The target was Ribonuclease D from Hyphomicrobiales, possibly a single domain of it.

Target sequence: MRRGVDRDPATLPKLDKPRGNGNTGATVELLKVLLRMTSEKHAVASKVIATVDDLEQIAADDEADVAAMHGWRRELFGESALALKHGKLALAIEKGRVIGTERK

Starting nanobody, numbered sequentially along the chain: QVQLQESGGGLVQAGGSLRLSCAASGRIDDSLNMGWFRQAPGTEREFVAAIKLIFGLTYYADSVKGRFTISIDKAKNTVYLQMNSLKPEDTAVYYCAAYGGTVSRPREAYWGQGTQVTVSS

The predicted pose of the binder on its target:
């Protein structure tokens, strides 16, 4: 079986450059994992704690003025989110479970 | 209802060390912080150090970073404050707390009775 692959490497499909999501995109994905962990630990729905838009703003600005950074949401999640963003908190898998642990 | 019992205070020379302990009765919800605050005569109670229990994150006031270390033994329900390189300005009553809120701004706190730390020059 042969597929219609060009013989010239210059004509092979190239990956599109990801738009605007380099370092902040990966940070937002880690924040989503932390949000899920927080939601599960406290039995509070993720969307009540933070939206994806909140996470994007937190990733870009430590002083983001979003609901996740005020009141009980900050206590439960936002303070830890800043810790993750700055490398104080690390996420890892231990014995098949995702855990959070302090770096250093 | 949580009760906190502090120990380990005393008189020490500048440059010396002390270790404070805070034993908690009953279970402490992982949503809380446990930490230490201090108050010298004529001043407001100030944040020293805390652990945010959800992930075991430790936080310190700038004035004590590098000199003080907070830790927890969850099996004994006990928080420790190792205080090294003590200075006369560390002289205060040190209070243990289990509390909601951010680590530096308590809300709905249980407080211990306080233990005196005196650092002589």
């Amino acid at each position: 079986m042969r597929r219609g692959v060009d013989r010239d490497p210059a004509t092979l499909p190239k990956l599109d450059k990801p738009r605007g999501n380099g370092n902040t995109g990966a940070t937002v994905e880690l924040l989503k994992v932390l949000l899920r962990m927080t939601s599960e630990k406290h039995a509070v729905a993720s969307k009540v704690i933070a939206t994806v838009d909140d996470l994007e703003q937190i990733a870009a600005d430590d002083e983001a003025d979003v609901a996740a950074m005020h009141g009980w949401r900050r206590e439960l999640f936002g303070e830890s989110a800043l810790a993750l963003k700055h490398g104080k908190l690390a996420l890892a898998i231990e014995k098949g479970r995702v855990i959070g642990t302090e770096r250093k | 209802q949580v009760q906190l019992q502090e120990s380990g205070g005393g008189l020490v020379q500048a440059g010396g060390s002390l270790r404070l302990s805070c034993a908690a009765s009953g279970r402490i919800d992982d949503s809380l912080n446990m930490g230490w605050f201090r108050q010298a005569p004529g001043t407001e109670r100030e944040f020293v150090a805390a652990i945010k229990l959800i992930f075991g994150l430790t936080y310190y006031a700038d004035s004590v970073k590098g000199r003080f270390t907070i830790s927890i033994d969850k099996a004994k329900n006990t928080v420790y404050l190792q205080m090294n390189s003590l200075k006369p300005e560390d002289t205060a009553v040190y209070y243990c707390a289990a509390y909601g809120g951010t680590v530096s701004r308590p809300r709905e706190a249980y407080w211990g009775q306080g233990t005196q730390v005196t650092v002589s020059s």

All structures and outcomes here were computed, and none was measured in an experiment.

The first step changed the binder's Lys52 to Arg and Ile54 to Leu, both in CDR2, and was predicted to be binding-neutral. Arg52 kept the hydrogen bond to the backbone of target Glu75 and added one to Ser80, but lacked the lysine's salt bridge with Glu79. Leu54 lay against target Lys41, whereas the isoleucine had also reached His42. Neither change was kept.

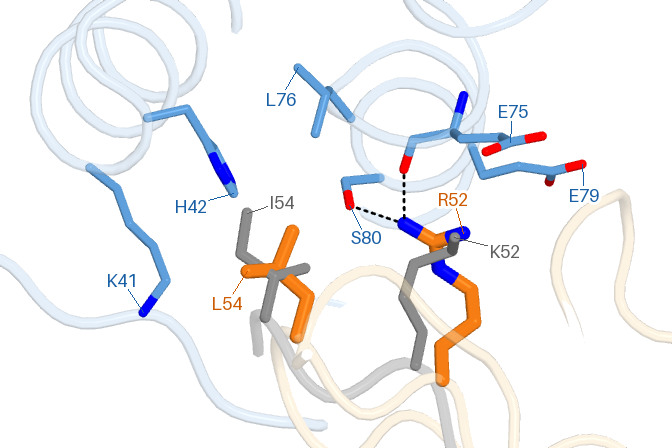
Lys52 to Arg and Ile54 to Leu near target Lys41, Glu75 and Glu79, with old side chains gray, new ones orange and target residues blue. Each close-up shows one of several predicted models, with close polar atoms joined by dashes; the text follows the consensus of the predictions, so the two can differ.

As a result of Thr58 to Arg in CDR2, predicted affinity was gained. The backbone hydrogen bonds to target Lys88 and Glu102 remained, while the threonine's hydrogen bond to Glu102 gave way to packing and a salt bridge. A long, positive side chain probably suited this acidic strand residue better. This design became the running best.

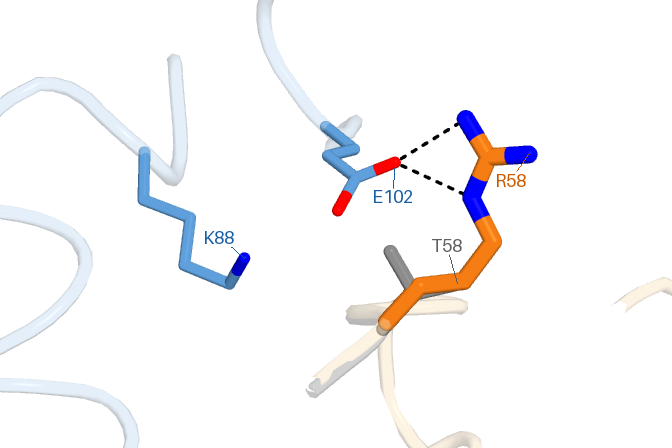
Thr58 to Arg beside target Lys88 and Glu102.

Leu57 to Val, also in CDR2, made the binder hold the target no differently in the model. The shorter valine no longer reached target Glu102 but still packed against Lys88 and Leu89, which apparently sufficed. Leu57 stayed.

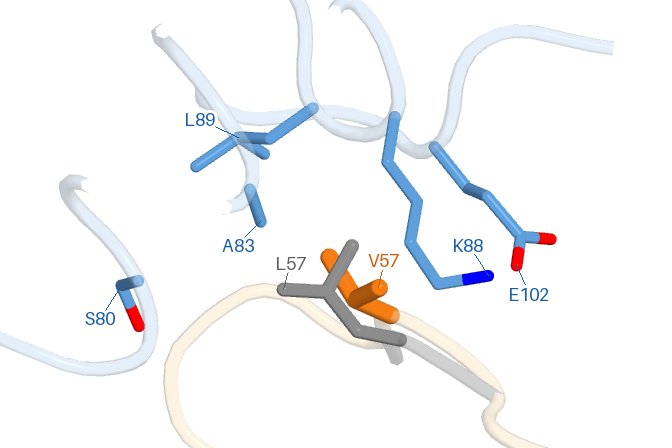
Leu57 to Val beside target Lys88, Leu89 and Glu102.

The variant combining Ile54 to Gln with Gly101 to Asn in CDR3 was computed to be affinity-lowering. Gln54 only grazed the target's helices where the isoleucine had packed against Lys41 and His42, and Asn101 made a backbone hydrogen bond to target Glu75. Either lost packing or a less flexible CDR3 could have been responsible, and both changes were dropped.

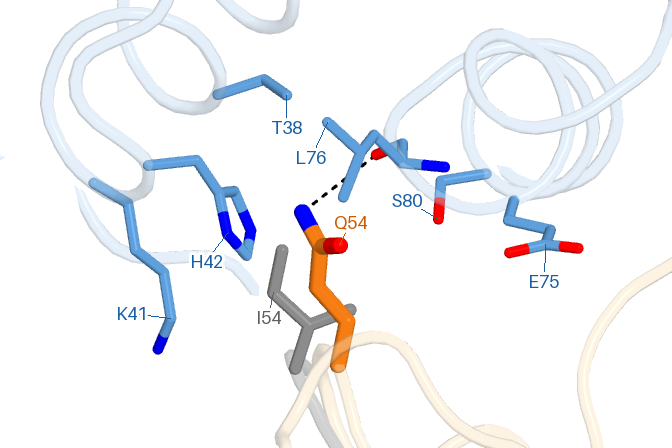
Ile54 to Gln near target Lys41, His42 and Glu75.

Carrying Asp30 to Ser in CDR1 and Phe55 to Thr in CDR2, the binder was expected to attach far less firmly. No reliable complex emerged. Asp30 had made no lasting contact, whereas Phe55 had rested on target Leu34, Met37, Ser80, Leu89 and Gly100. Removing a ring from this largely hydrophobic patch was the likelier cause, though the pairing left that open. Neither change was retained.

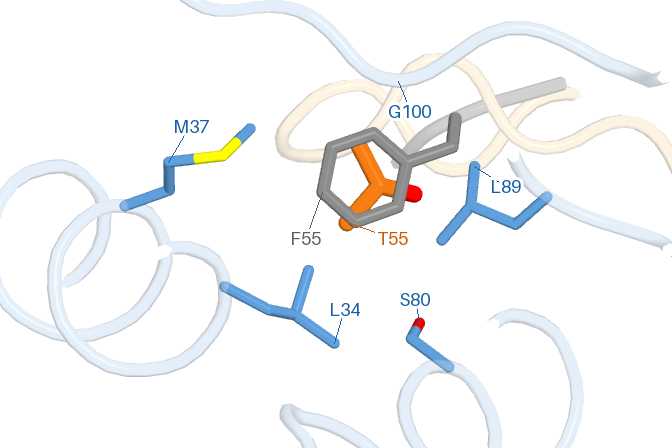
Phe55 to Thr among target Leu34, Met37 and Leu89.

For the Leu57 to Lys variant, the predicted strength of binding shrank sharply. The binder could not be placed with confidence. A positive charge presumably sat poorly against hydrophobic Leu89 and like-charged Lys88 of the target, even with Glu102 nearby. The running best stood.

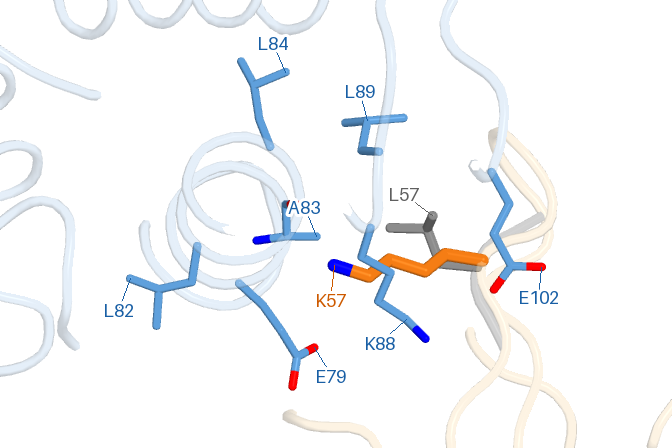
Leu57 to Lys, overlaid on the earlier pose, near target Lys88, Leu89 and Glu102.

Ile54 to Phe, together with Glu108 to Tyr in CDR3, was a predicted gain for binding. Phe54 packed against target Lys41 but not His42, and position 108 had no stable contact before or after, so the contacts did not explain the gain. Both changes entered the running best.

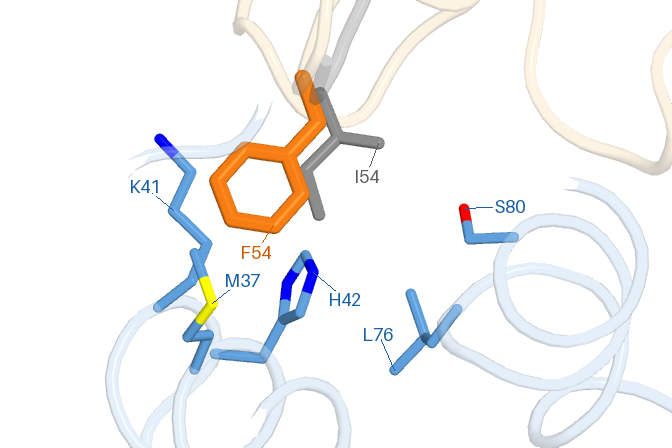
Ile54 to Phe near target Met37, Lys41 and His42.

With Ser31 to Leu in CDR1 and Gly100 to Arg in CDR3, modelled affinity was gained. Leu31 lost the serine's faint touch on target His42, and Arg100 only brushed target Glu75 and Leu76. However, the binder's Leu32 now packed against those two residues, and its Phe54 reached target Met37. The benefit may therefore have come from the loops settling differently. Both changes were carried forward.

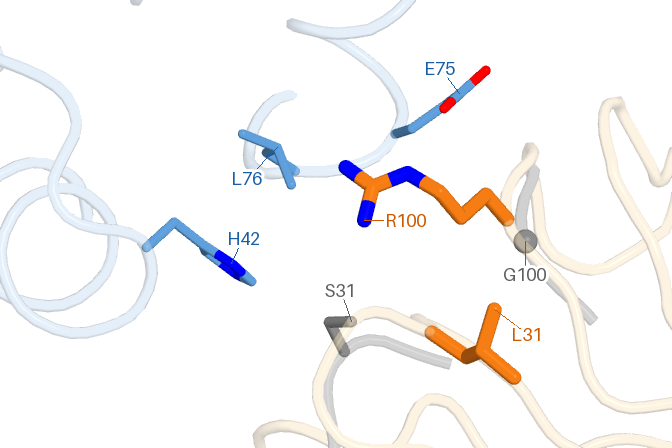
Gly100 to Arg and Ser31 to Leu near target His42, Glu75 and Leu76.

Leu57 to Phe was predicted to make the binder bind far worse. It yielded no trustworthy pose and was discarded. Since valine had been tolerated and lysine had not, the site on target Lys88 and Leu89 seemed to need a side chain that was compact as well as nonpolar.

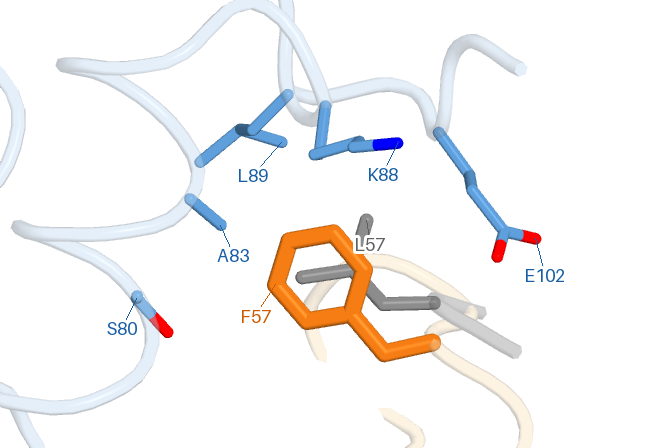
Leu57 to Phe near target Ala83, Lys88 and Leu89.

The Arg100 to Lys variant came out of the calculation as strongly affinity-lowering. Lysine kept the charge but lost the arginine's light touch on target Glu75 and Leu76. Such marginal contacts hardly explained so large a drop, but positive charge alone was evidently not enough. Arg100 stayed.

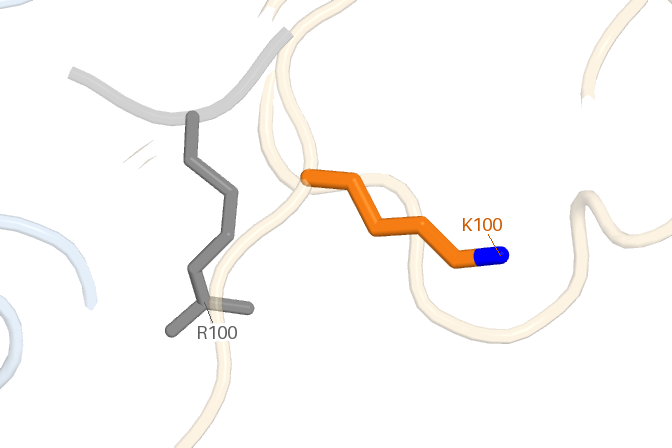
Arg100 to Lys, with the old binder overlaid on the new pose and no target residue close enough to draw.

Carrying Arg100 to Thr, the binder was expected to attach less firmly. Thr100 still skimmed target Glu75 but not Leu76, and the binder's Lys52 stopped packing against Glu79. The penalty was milder than with lysine, suggesting that this position acted through loop arrangement more than charge. The change was not adopted.

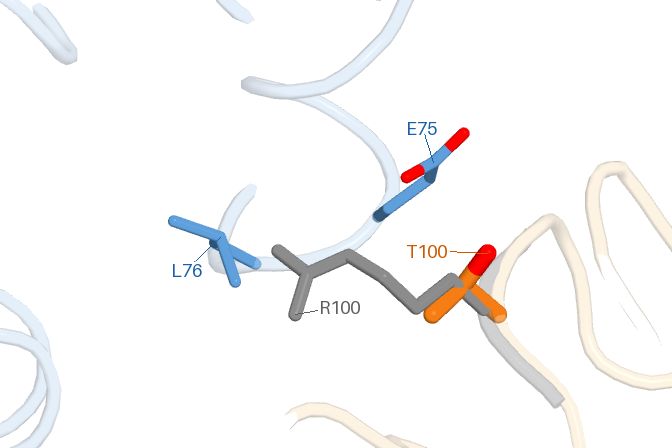
Arg100 to Thr near target Glu75 and Leu76.

For the reversion of Phe54 to Ile, the computed strength of binding persisted. Isoleucine gave up target Met37 but still lay along Lys41, so either hydrophobic residue appeared adequate. This also cast doubt on the ring as the source of the earlier gain alongside Tyr108. The running best kept Phe54.

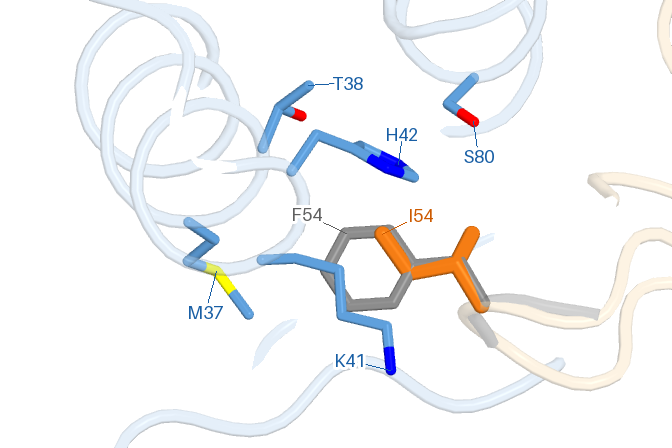
Phe54 to Ile beside target Met37 and Lys41.

Phe55 to Leu with Arg58 to Ala was a large predicted loss for binding. No dependable pose was found. The pair removed both the ring on the target's hydrophobic patch and the salt bridge to its Glu102, so the blame could not be divided. Both changes were set aside.

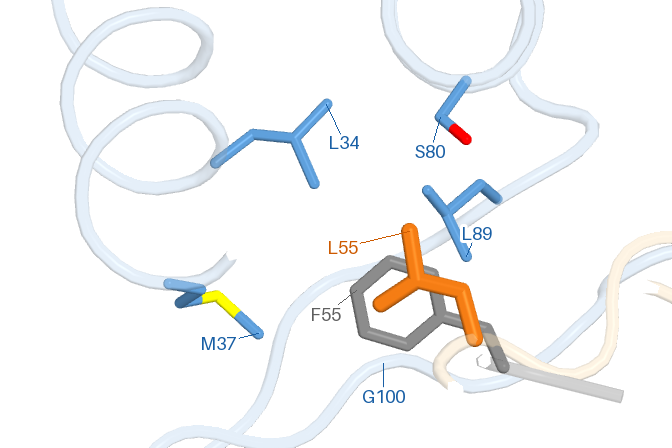
Phe55 to Leu among target Leu34, Met37, Leu89 and Gly100.

As a result of Phe55 to Asn alone, much of the predicted affinity was lost. The model could not settle on a complex. A small polar amide was probably unable to cover target Leu34, Met37, Leu89 and Gly100 as the ring had, in line with the paired threonine and leucine variants. Phe55 was retained.

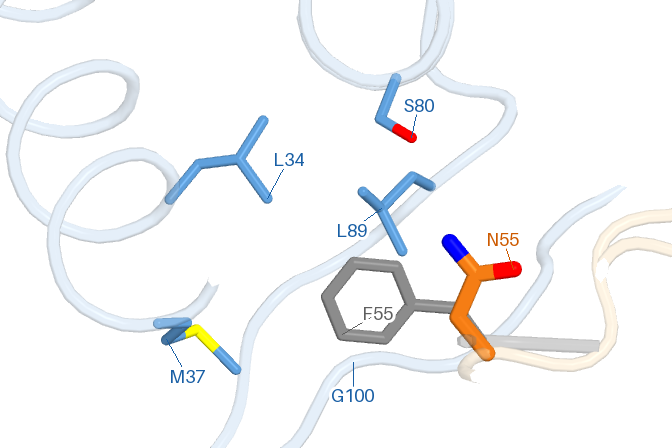
Phe55 to Asn, overlaid on the earlier pose, among target Leu34, Met37 and Leu89.

Gly101 to Ser made the binder bind far worse in the model. Serine lost the glycine's slight contact with target Glu75. The binder's Thr102 came off target Arg74 and Glu79 and its Leu32 came off Glu75, while new contacts elsewhere, including a salt bridge from its Lys52 to Glu75, did not compensate. Together with the asparagine variant, this hinted that CDR3 needed glycine's backbone freedom, and Gly101 stayed.

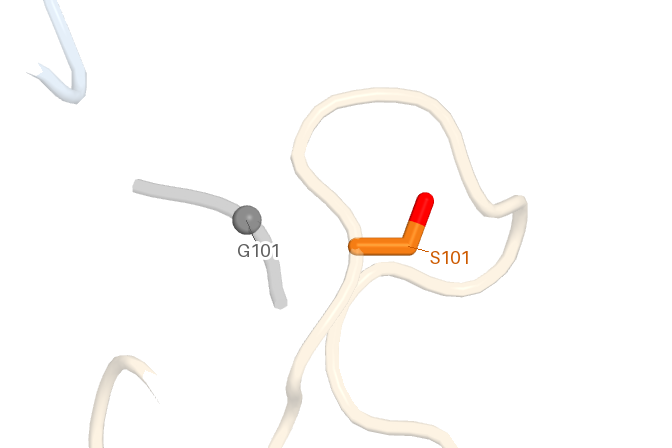
Gly101 to Ser, with the old binder overlaid on the new pose and no target residue close enough to draw.

The variant pairing Phe54 to Asp with Leu57 to His was predicted to be severely affinity-lowering. It gave no credible pose. Polar groups replaced the hydrophobic side chains that had rested on target Met37 and Lys41 and on Lys88 and Leu89, and either replacement might have been enough. Neither was kept.

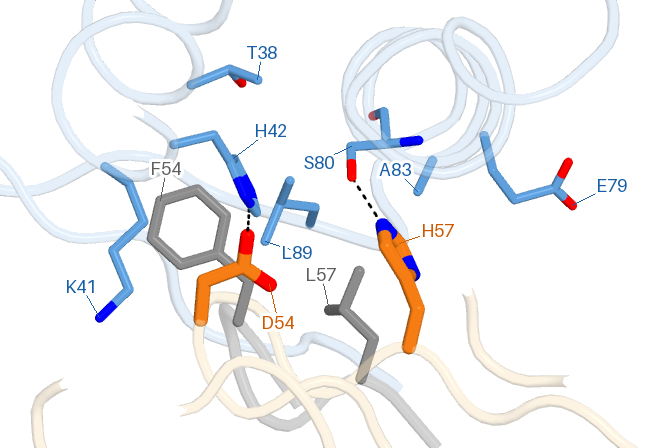
Leu57 to His and Phe54 to Asp near target Lys41, His42 and Leu89.

Carrying Lys52 to Val and Arg100 to Ser, the binder was expected to attach much less firmly. Its placement became unreliable. Valine could not form the lysine's salt bridge to target Glu79, but replacing Arg100 had already been costly by itself, so the role of Lys52 was not isolated. The running best was unchanged.

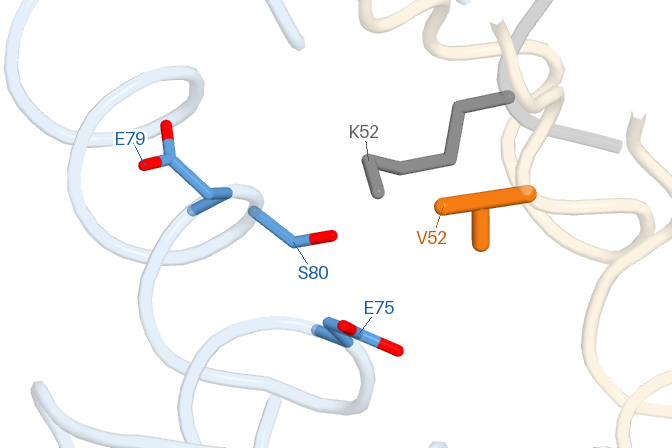
Lys52 to Val near target Glu75, Glu79 and Ser80.

For Val103 to Ser in CDR3, the modelled strength of binding shrank steeply. Valine had packed against target Glu79 and hydrogen-bonded to it through the backbone, whereas serine merely grazed Trp72. The binder's Lys52 lost its salt bridge to Glu79, and its Thr102 left Arg74 and Glu79. Valine's nonpolar bulk probably held this cluster together, and it stayed.

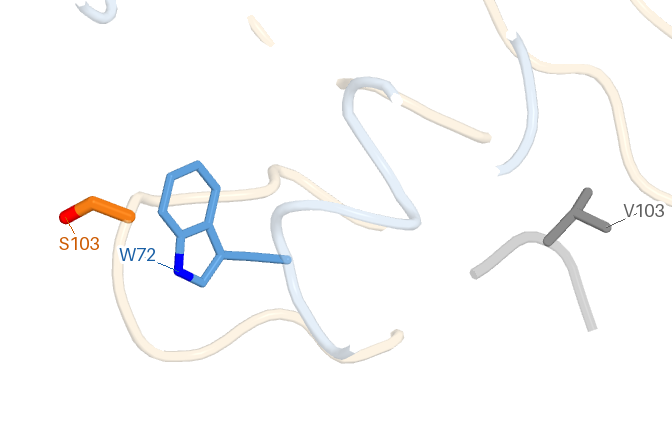
Val103 to Ser near target Trp72, with the old binder overlaid on the new pose.

Tyr59 to His in CDR2 was a large predicted loss for binding. The smaller ring lost the tyrosine's packing against target Lys88. The backbone hydrogen bond from binder Arg58 to Lys88 also disappeared, as did the packing of binder Val103 on Glu79, suggesting that the tyrosine braced its surroundings. The change was dropped.

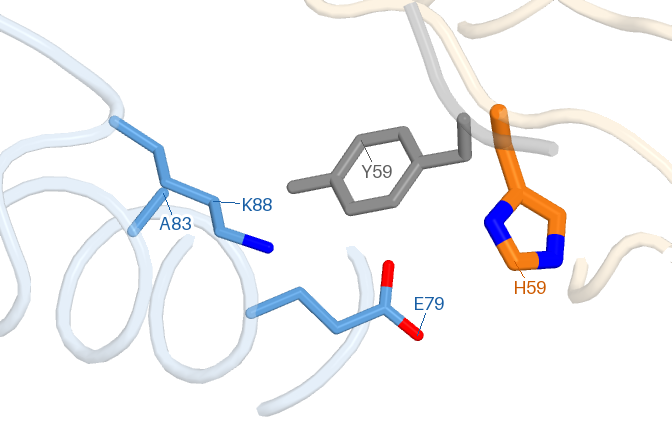
Tyr59 to His near target Glu79, Ala83 and Lys88.

The best design overall carried Ser31 to Leu, Ile54 to Phe, Thr58 to Arg, Gly100 to Arg and Glu108 to Tyr. It was predicted to bind far better than the starting nanobody, with a confidently modelled interface.

Final sequence: QVQLQESGGGLVQAGGSLRLSCAASGRIDDLLNMGWFRQAPGTEREFVAAIKLFFGLRYYADSVKGRFTISIDKAKNTVYLQMNSLKPEDTAVYYCAAYRGTVSRPRYAYWGQGTQVTVSS

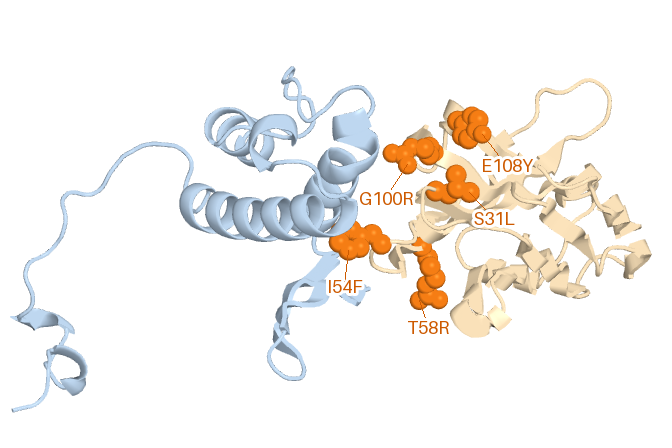
The whole final complex, with the target pale blue, the binder pale orange and side chains that differ from the start as orange spheres.

The predictions favored an interface carried by CDR2, with Phe55 on the target's Leu34, Met37, Leu89 and Gly100, a hydrophobic residue at 54 along target Lys41, and leucine or valine at 57 and Tyr59 against target Lys88. The target's acidic residues were met by positive partners: Glu102 by Arg58, Glu79 by Lys52 and Glu75 by Arg107, the last never varied. In CDR3, the predictions preferred Val103 against target Glu79, and Arg100 and Gly101 despite their scant direct contact. They argued against small or polar residues at binder positions 55 and 103, lysine or a ring at 57, histidine at 59, and even conservative swaps at 100 and 101.